# Mutations in a minibinder against a Lactobacillus thioredoxin domain-containing protein

The target is a thioredoxin domain-containing protein from Lactobacillus.

Target sequence: MKVIKKEEKTTLDNAILYFNDAGCSLCYTENQAVERLDSEFGNIIPIYKVDANENFDLAKKYQVYSAPSVVLIKNGNKVDQFSKHLDFDQMKIVFNYYFGGLKNDR

Starting binder sequence: NQKKKPPASSPEYNREFEKYLDEKVDEFIDKSSAGAAAEALSPSSGGSAYQKLREEFRKKFRDPIEEDFLEKWRKKQ

Predicted structure:
Amino acid sequence: MKVIKKEEKTTLDNAILYFNDAGCSLCYTENQAVERLDSEFGNIIPIYKVDANENFDLAKKYQVYSAPSVVLIKNGNKVDQFSKHLDFDQMKIVFNYYFGGLKNDR
Amino acid sequence: NQKKKPPASSPEYNREFEKYLDEKVDEFIDKSSAGAAAEALSPSSGGSAYQKLREEFRKKFRDPIEEDFLEKWRKKQ
Repeated sequence: MKVIKKEEKTTLDNAILYFNDAGCSLCYTENQAVERLDSEFGNIIPIYKVDANENFDLAKKYQVYSAPSVVLIKNGNKVDQFSKHLDFDQMKIVFNYYFGGLKNDR
Repeated sequence: NQKKKPPASSPEYNREFEKYLDEKVDEFIDKSSAGAAAEALSPSSGGSAYQKLREEFRKKFRDPIEEDFLEKWRKKQ
């Protein structure tokens, strides 16, 4: 899973941003769904893990006020945001809605 | 691939899918920023803001939810 560097500004076209809090030990148990999504779909679009405490500008830009949060970016714009933990089935459904056309034959 | 989904006139499929669809949609509303905003305006899940959002999410996520449902449905046959 890709990690956003705090000193680097990344141009985001199609991506999923997973905001977490590295100081929260329970947040590791909630990473499994995101890691599974990345293993299956990370080659279609990048999935970024974002430390909310080290990336205040990015969190402010996408109006992320809590962790964990998942932000979906399509064509350079935020198209959806979930402020509670999603399990793998839920993430897959949301992924397929927004990005399912990208995994079709090309 | 004639057996990928049952005929549209299958009452059992329609009933089970509609139940699954509503369950998944309610989960997504609960976890979404849009659902949090609707709850702040009307704390009741029976409010008109919530019902409007439910109709939007049903239409929005119907196809990927049905794809997921069909995988589970075929395993039961």

All structures and binding effects here are computed rather than measured, and they may be mistaken.

1. Our calculations indicate that S to D at position 45 favors complex formation with the target. This position, in the binder's second helix, makes no lasting contact with the target as either residue. Elsewhere, binder S33 now rests against target Q81, but the contacts offer no clear reason for the gain. This candidate becomes the template, the best design so far, on which the next mutation is made.

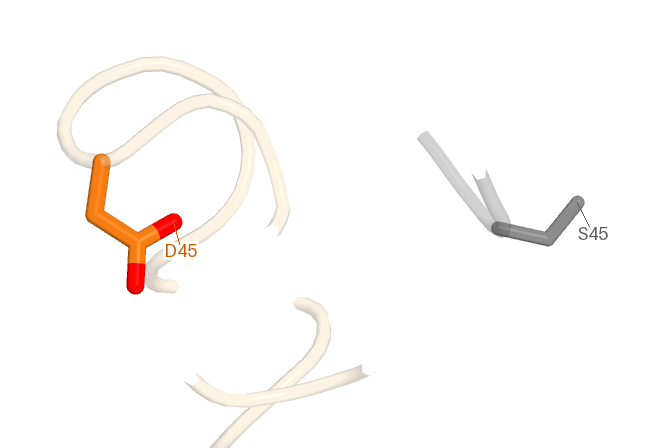
S to D at position 45, with the old binder overlaid on the new pose and no target residue near enough to draw; close-ups show the old side chain in gray, the new in orange and target residues in blue. Only one of the repeated predictions is pictured each time, with dashes for its possible hydrogen bonds; the text goes by what most predictions agree on, which may be fewer bonds.

2. With S to A at position 33, predicted binding stays put. Both residues lie against Q81, on a target strand, and form a backbone-to-backbone hydrogen bond with it. That bond needs no side-chain hydroxyl, which probably explains why alanine serves equally well. The template keeps S33.

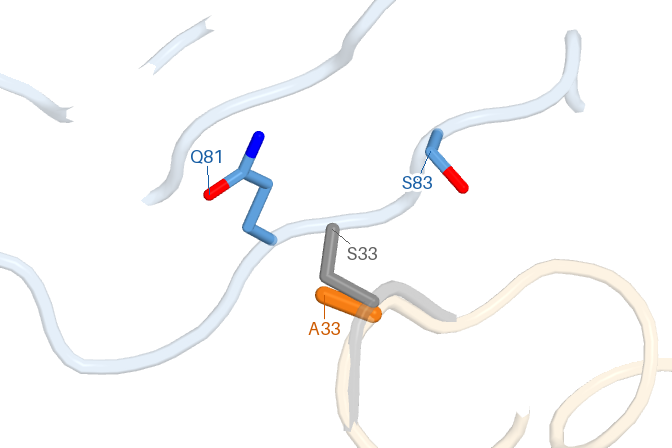
S to A at position 33, with target Q81 and S83.

3. In this binder, E to N at position 27 is expected to reduce binding. E27, in the first helix, hydrogen bonds to Q90 on a target helix, and asparagine does too, so a missing bond is not the explanation. The shorter, neutral amide may simply be a poorer partner than a carboxylate with longer reach. E27 stays.

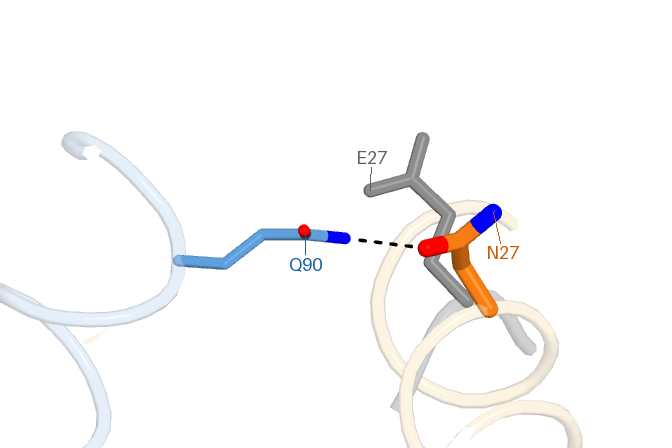
E to N at position 27, with target Q90.

4. For binding to the target, E to Y at position 27 is predicted to be strongly detrimental. The binder can no longer be placed reliably, so we cannot say what replaces the glutamate's hydrogen bond to target Q90. A bulky, uncharged ring may be a poor fit for this polar site. The mutation is dropped.

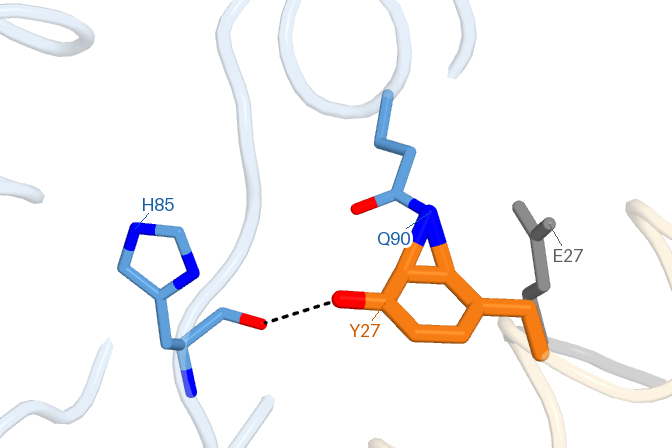
E to Y at position 27, with target H85 and Q90.

5. The calculations indicate that K to M at position 72 disfavors complex formation. K72, in the binder's third helix, forms a salt bridge with target D89, whereas methionine finds no stable partner. The two side chains are of similar length, which points to the positive charge as the useful feature. The template retains K72.

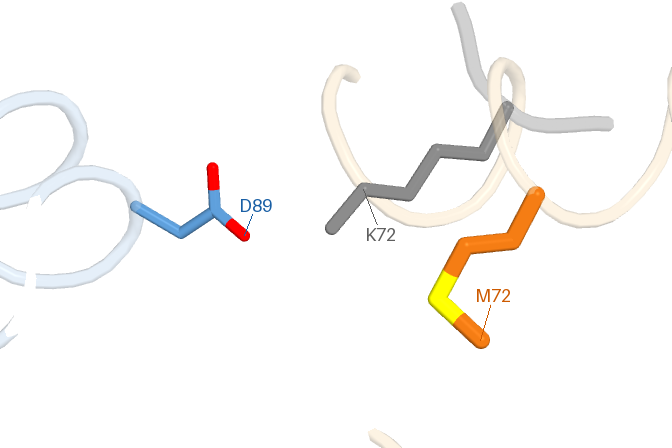
K to M at position 72, with target D89.

6. With K to N at position 31, predicted binding goes down sharply. K31 ends the binder's first helix and lies along target K84, H85, L86 and Q90. It hydrogen bonds to Q90 and to the H85 backbone, while its own backbone pairs with that of target S83. The asparagine candidate has no dependable docked structure. Presumably so short a side chain can neither cover this loop nor reach the lysine's polar partners. K31 stays.

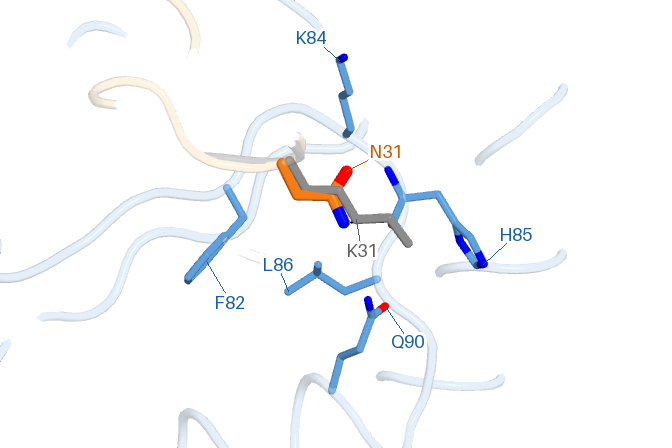
K to N at position 31, with target F82, K84, H85, L86 and Q90.

7. E to A at position 27 reduces the modelled binding. Alanine cannot make the hydrogen bond to target Q90 and only grazes that residue, and binder S33 also stops resting against target Q81. Since asparagine keeps a hydrogen bond and still falls short, as does the bulky tyrosine, the site appears to prefer glutamate's particular combination of charge, reach and flexibility. We keep E27.

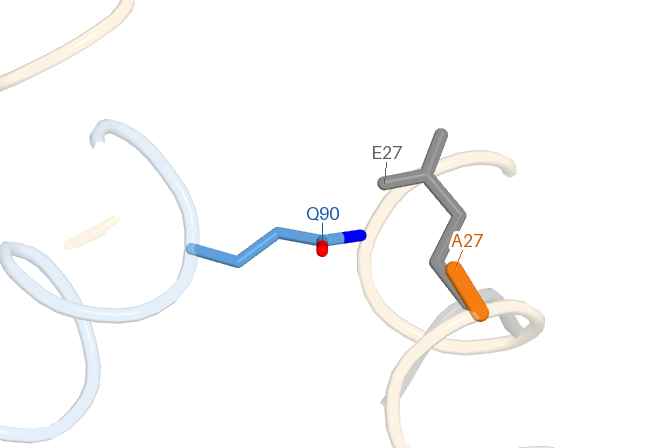
E to A at position 27, with target Q90.

8. For binding, I to Y at position 65 is predicted to be detrimental. Tyrosine touches target I93 just as isoleucine does, but its neighbors in the third helix lose contact: binder P64 with target Y97, and binder D68 with target I93 and D89. The larger ring probably props the two helices apart, at a cost that outweighs any relief from separating the aspartates. I65 remains.

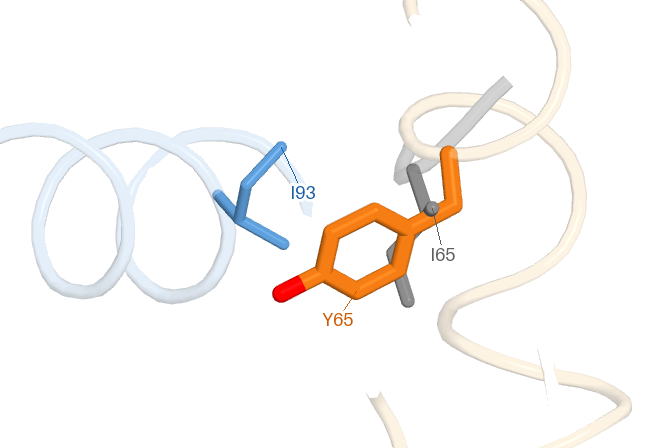
I to Y at position 65, with target I93.

9. Our calculations indicate that F to L at position 28 favors complex formation. F28 projects from the first helix into a largely hydrophobic patch formed by target F82, Q90, I93 and V94. Leucine keeps F82, Q90 and V94 but gives up I93, which now meets binder F61 and loses touch with binder D68. The smaller side chain may let the binder's first and third helices share this patch more comfortably. The candidate becomes the template, carrying D45 and L28.

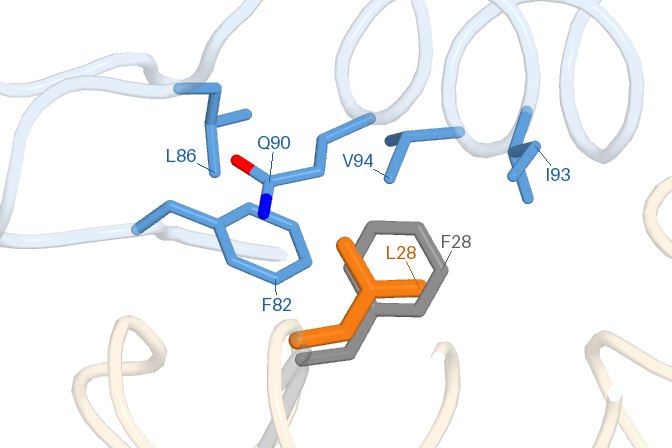
F to L at position 28, with target F82, L86, Q90, I93 and V94.

10. With D to E at position 30, predicted binding is essentially unchanged. Either acid forms a salt bridge from the first helix to K84 in the target's loop. A flexible lysine can presumably adjust to a partner one methylene longer. The template keeps D30.

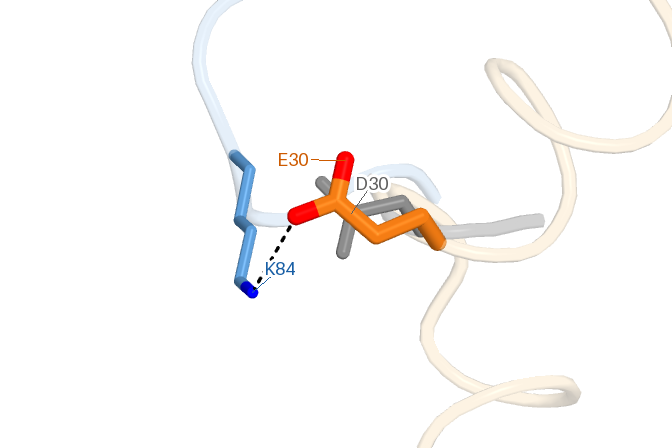
D to E at position 30, with target K84.

11. In this binder, K to R at position 60 is not expected to alter binding. From the third helix, K60 forms a salt bridge with target D80, lies against target Y97 and Y98, and hydrogen bonds to Y98. Arginine preserves all of this except the close packing with Y98. Either long, positive side chain seems able to pass the aromatic surface and reach the acid. K60 stays.

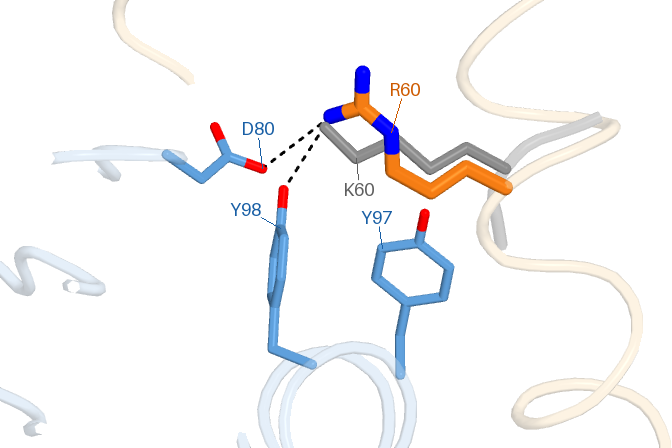
K to R at position 60, with target D80, Y97 and Y98.

12. For binding to the target, F to I at position 61 is predicted to be very detrimental. The phenylalanine covers target I93, V94 and Y97, while isoleucine reaches only I93, and the binder shifts. Binder L28 leaves target F82, binder D30 loses its salt bridge to K84, and binder K31 loses its backbone bond to S83. New contacts, from binder K31 to target F82 and from binder S32 and S33 to target D80, do not compensate. The broad ring of F61 likely holds the whole interface in register, and it is retained.

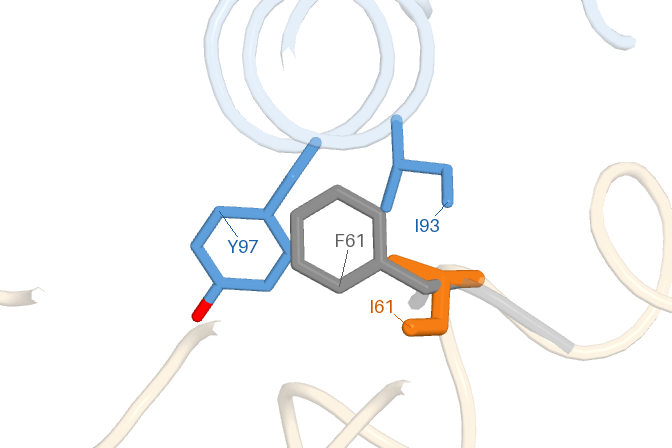
F to I at position 61, with target I93 and Y97 and the old binder overlaid on the new pose.

13. The calculations indicate that F to W at position 57 favors complex formation. F57, one turn before F61 in the third helix, has no consistent contact with the target. Tryptophan reaches D80 and F82 on the target's strand. The larger ring probably fills space that phenylalanine leaves open, extending the hydrophobic contact around F82. This candidate is the new template, with D45, L28 and W57.

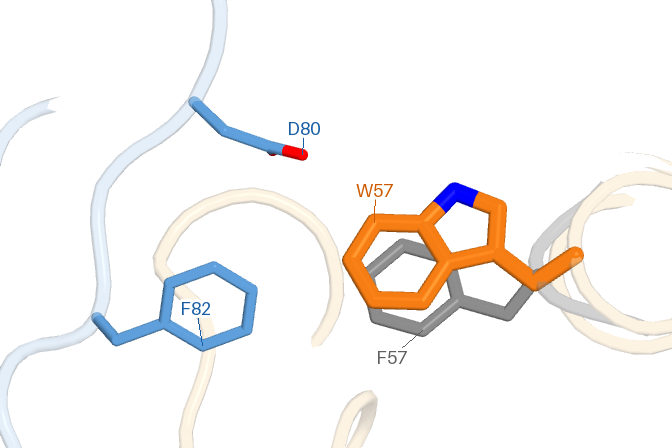
F to W at position 57, with target D80 and F82.

14. With K to I at position 31, predicted binding goes down. Isoleucine keeps the backbone bond to target S83, still touches K84 and L86, and adds F82. However, it loses both the packing and the hydrogen bonds with target H85 and Q90, and binder W57 slips off target D80. Together with the asparagine result, this suggests that the site needs both lysine's long hydrocarbon stem and its terminal amine. K31 is kept.

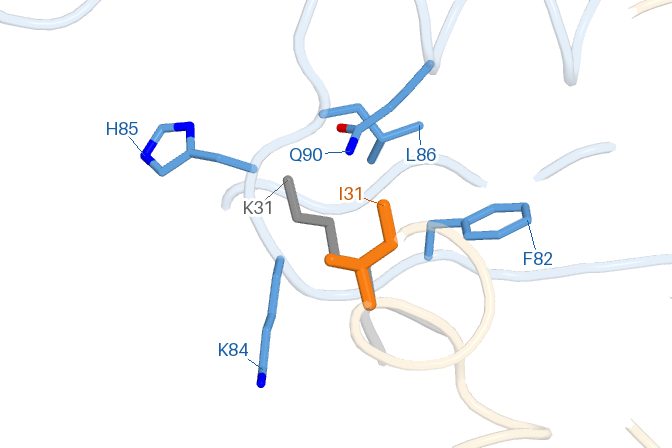
K to I at position 31, with target F82, K84, H85, L86 and Q90.

15. S to R at position 48 does not appreciably alter the modelled binding. Neither residue engages the target from this early part of the third helix. Binder W57 loses its contact with target D80 at no evident cost, hinting that F82 is the tryptophan's more important partner. The template keeps S48.

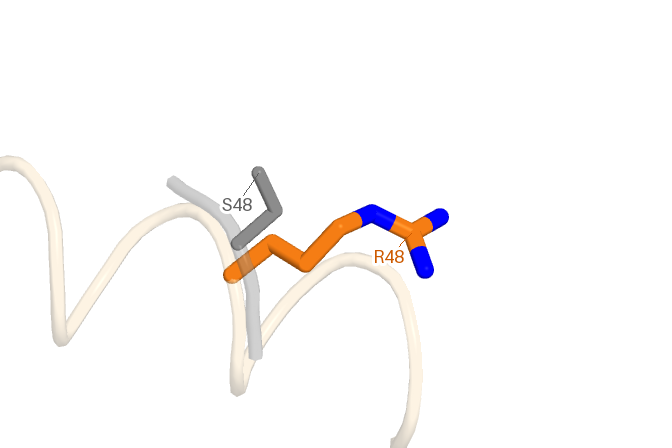
S to R at position 48, with no target residue near enough to draw.

16. For binding, D to N at position 68 is predicted to be neutral. Binder D68 sits close to target D89, a pairing of like charges. Asparagine removes that pairing but only brushes target D89, K92 and I93. Perhaps the repulsion is mild to begin with, softened by solvent and nearby lysines. D68 stays.

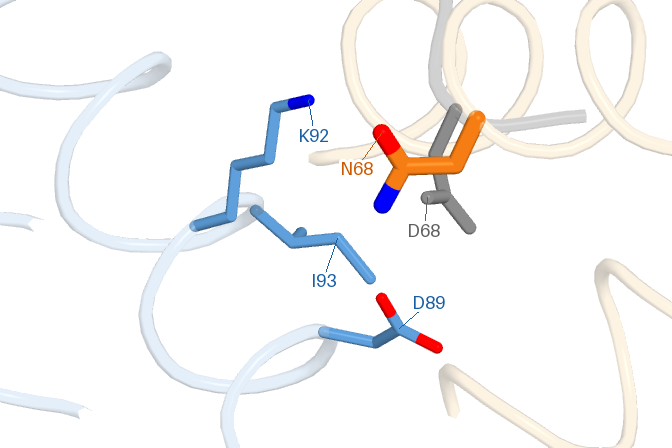
D to N at position 68, with target D89, K92 and I93.

17. Our calculations indicate that K to M at position 24 is neutral toward complex formation. K24, in the first helix, leans on target I93, and methionine touches both I93 and Q90. Meanwhile binder K60 gains packing with target Y98, and binder K31 loses its packing with Q90. These changes may cancel, and a long hydrocarbon stem seems sufficient here with or without a charge. The template retains K24.

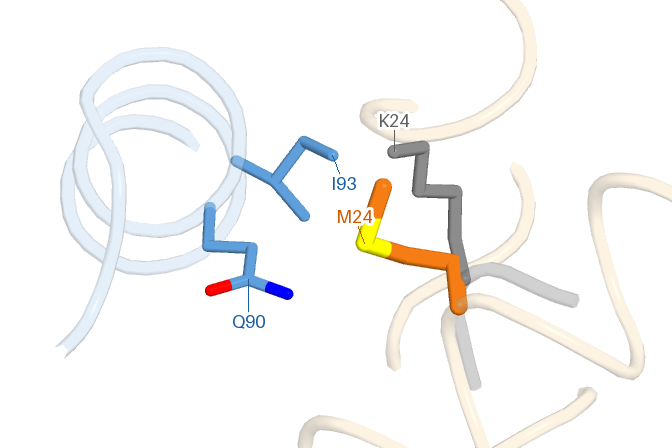
K to M at position 24, with target Q90 and I93.

18. With P to K at position 64, predicted binding holds steady. The proline, within the third helix, sits against target I93 and Y97. Lysine keeps Y97 and exchanges I93 for N96, further along the same target helix. This looks like an even trade, and replacing a proline inside a helix brings no evident benefit. P64 stays.

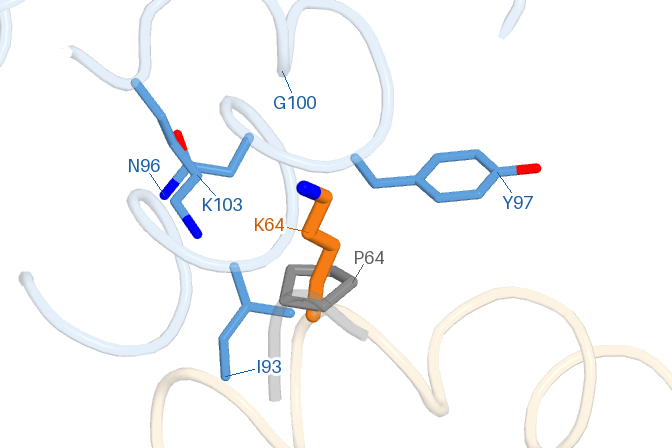
P to K at position 64, with target I93, N96, Y97, G100 and K103.

The best design overall is candidate 13, which combines S to D at position 45, F to L at position 28 and F to W at position 57. It is predicted to bind far better than the starting binder, and its interface is modelled with confidence.

Final binder sequence: NQKKKPPASSPEYNREFEKYLDEKVDELIDKSSAGAAAEALSPSDGGSAYQKLREEWRKKFRDPIEEDFLEKWRKKQ

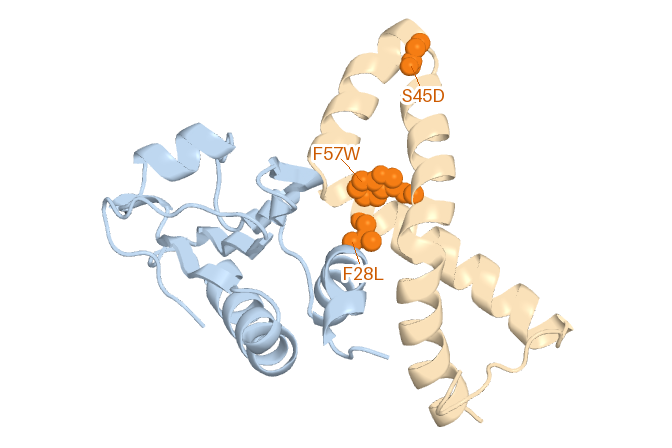
The whole final complex, with the target in pale blue, the binder in pale orange and the side chains that differ from the start as orange spheres.

Against this target, the predictions favor a closely fitted hydrophobic center over target F82, I93, V94 and Y97, with size chosen position by position. The binder does best with leucine at 28, a broad phenylalanine at 61, tryptophan at 57 to reach F82, and compact isoleucine at 65. Shrinking F61 to isoleucine and enlarging I65 to tyrosine are both to be avoided.

Around that center, the predictions favor specific polar partners. Binder K31 follows the target's loop and bonds to H85 and Q90, binder E27 also bonds to Q90, and binder K72 pairs with target D89. Every replacement tried at these positions lowers predicted binding, most severely asparagine at 31 and tyrosine at 27. Backbone hydrogen bonds from binder positions 31 and 33 to target S83 and Q81 accompany these side-chain contacts.

There is more freedom elsewhere. Either acid suits position 30 near target K84, lysine or arginine suits position 60 near target D80, and positions 24, 33, 48, 64 and 68 tolerate the substitutions tried. The final model also shows a salt bridge from binder E71 to target K92, whose worth is untested. Aspartate is favored at position 45, away from the interface, for reasons the contacts do not reveal.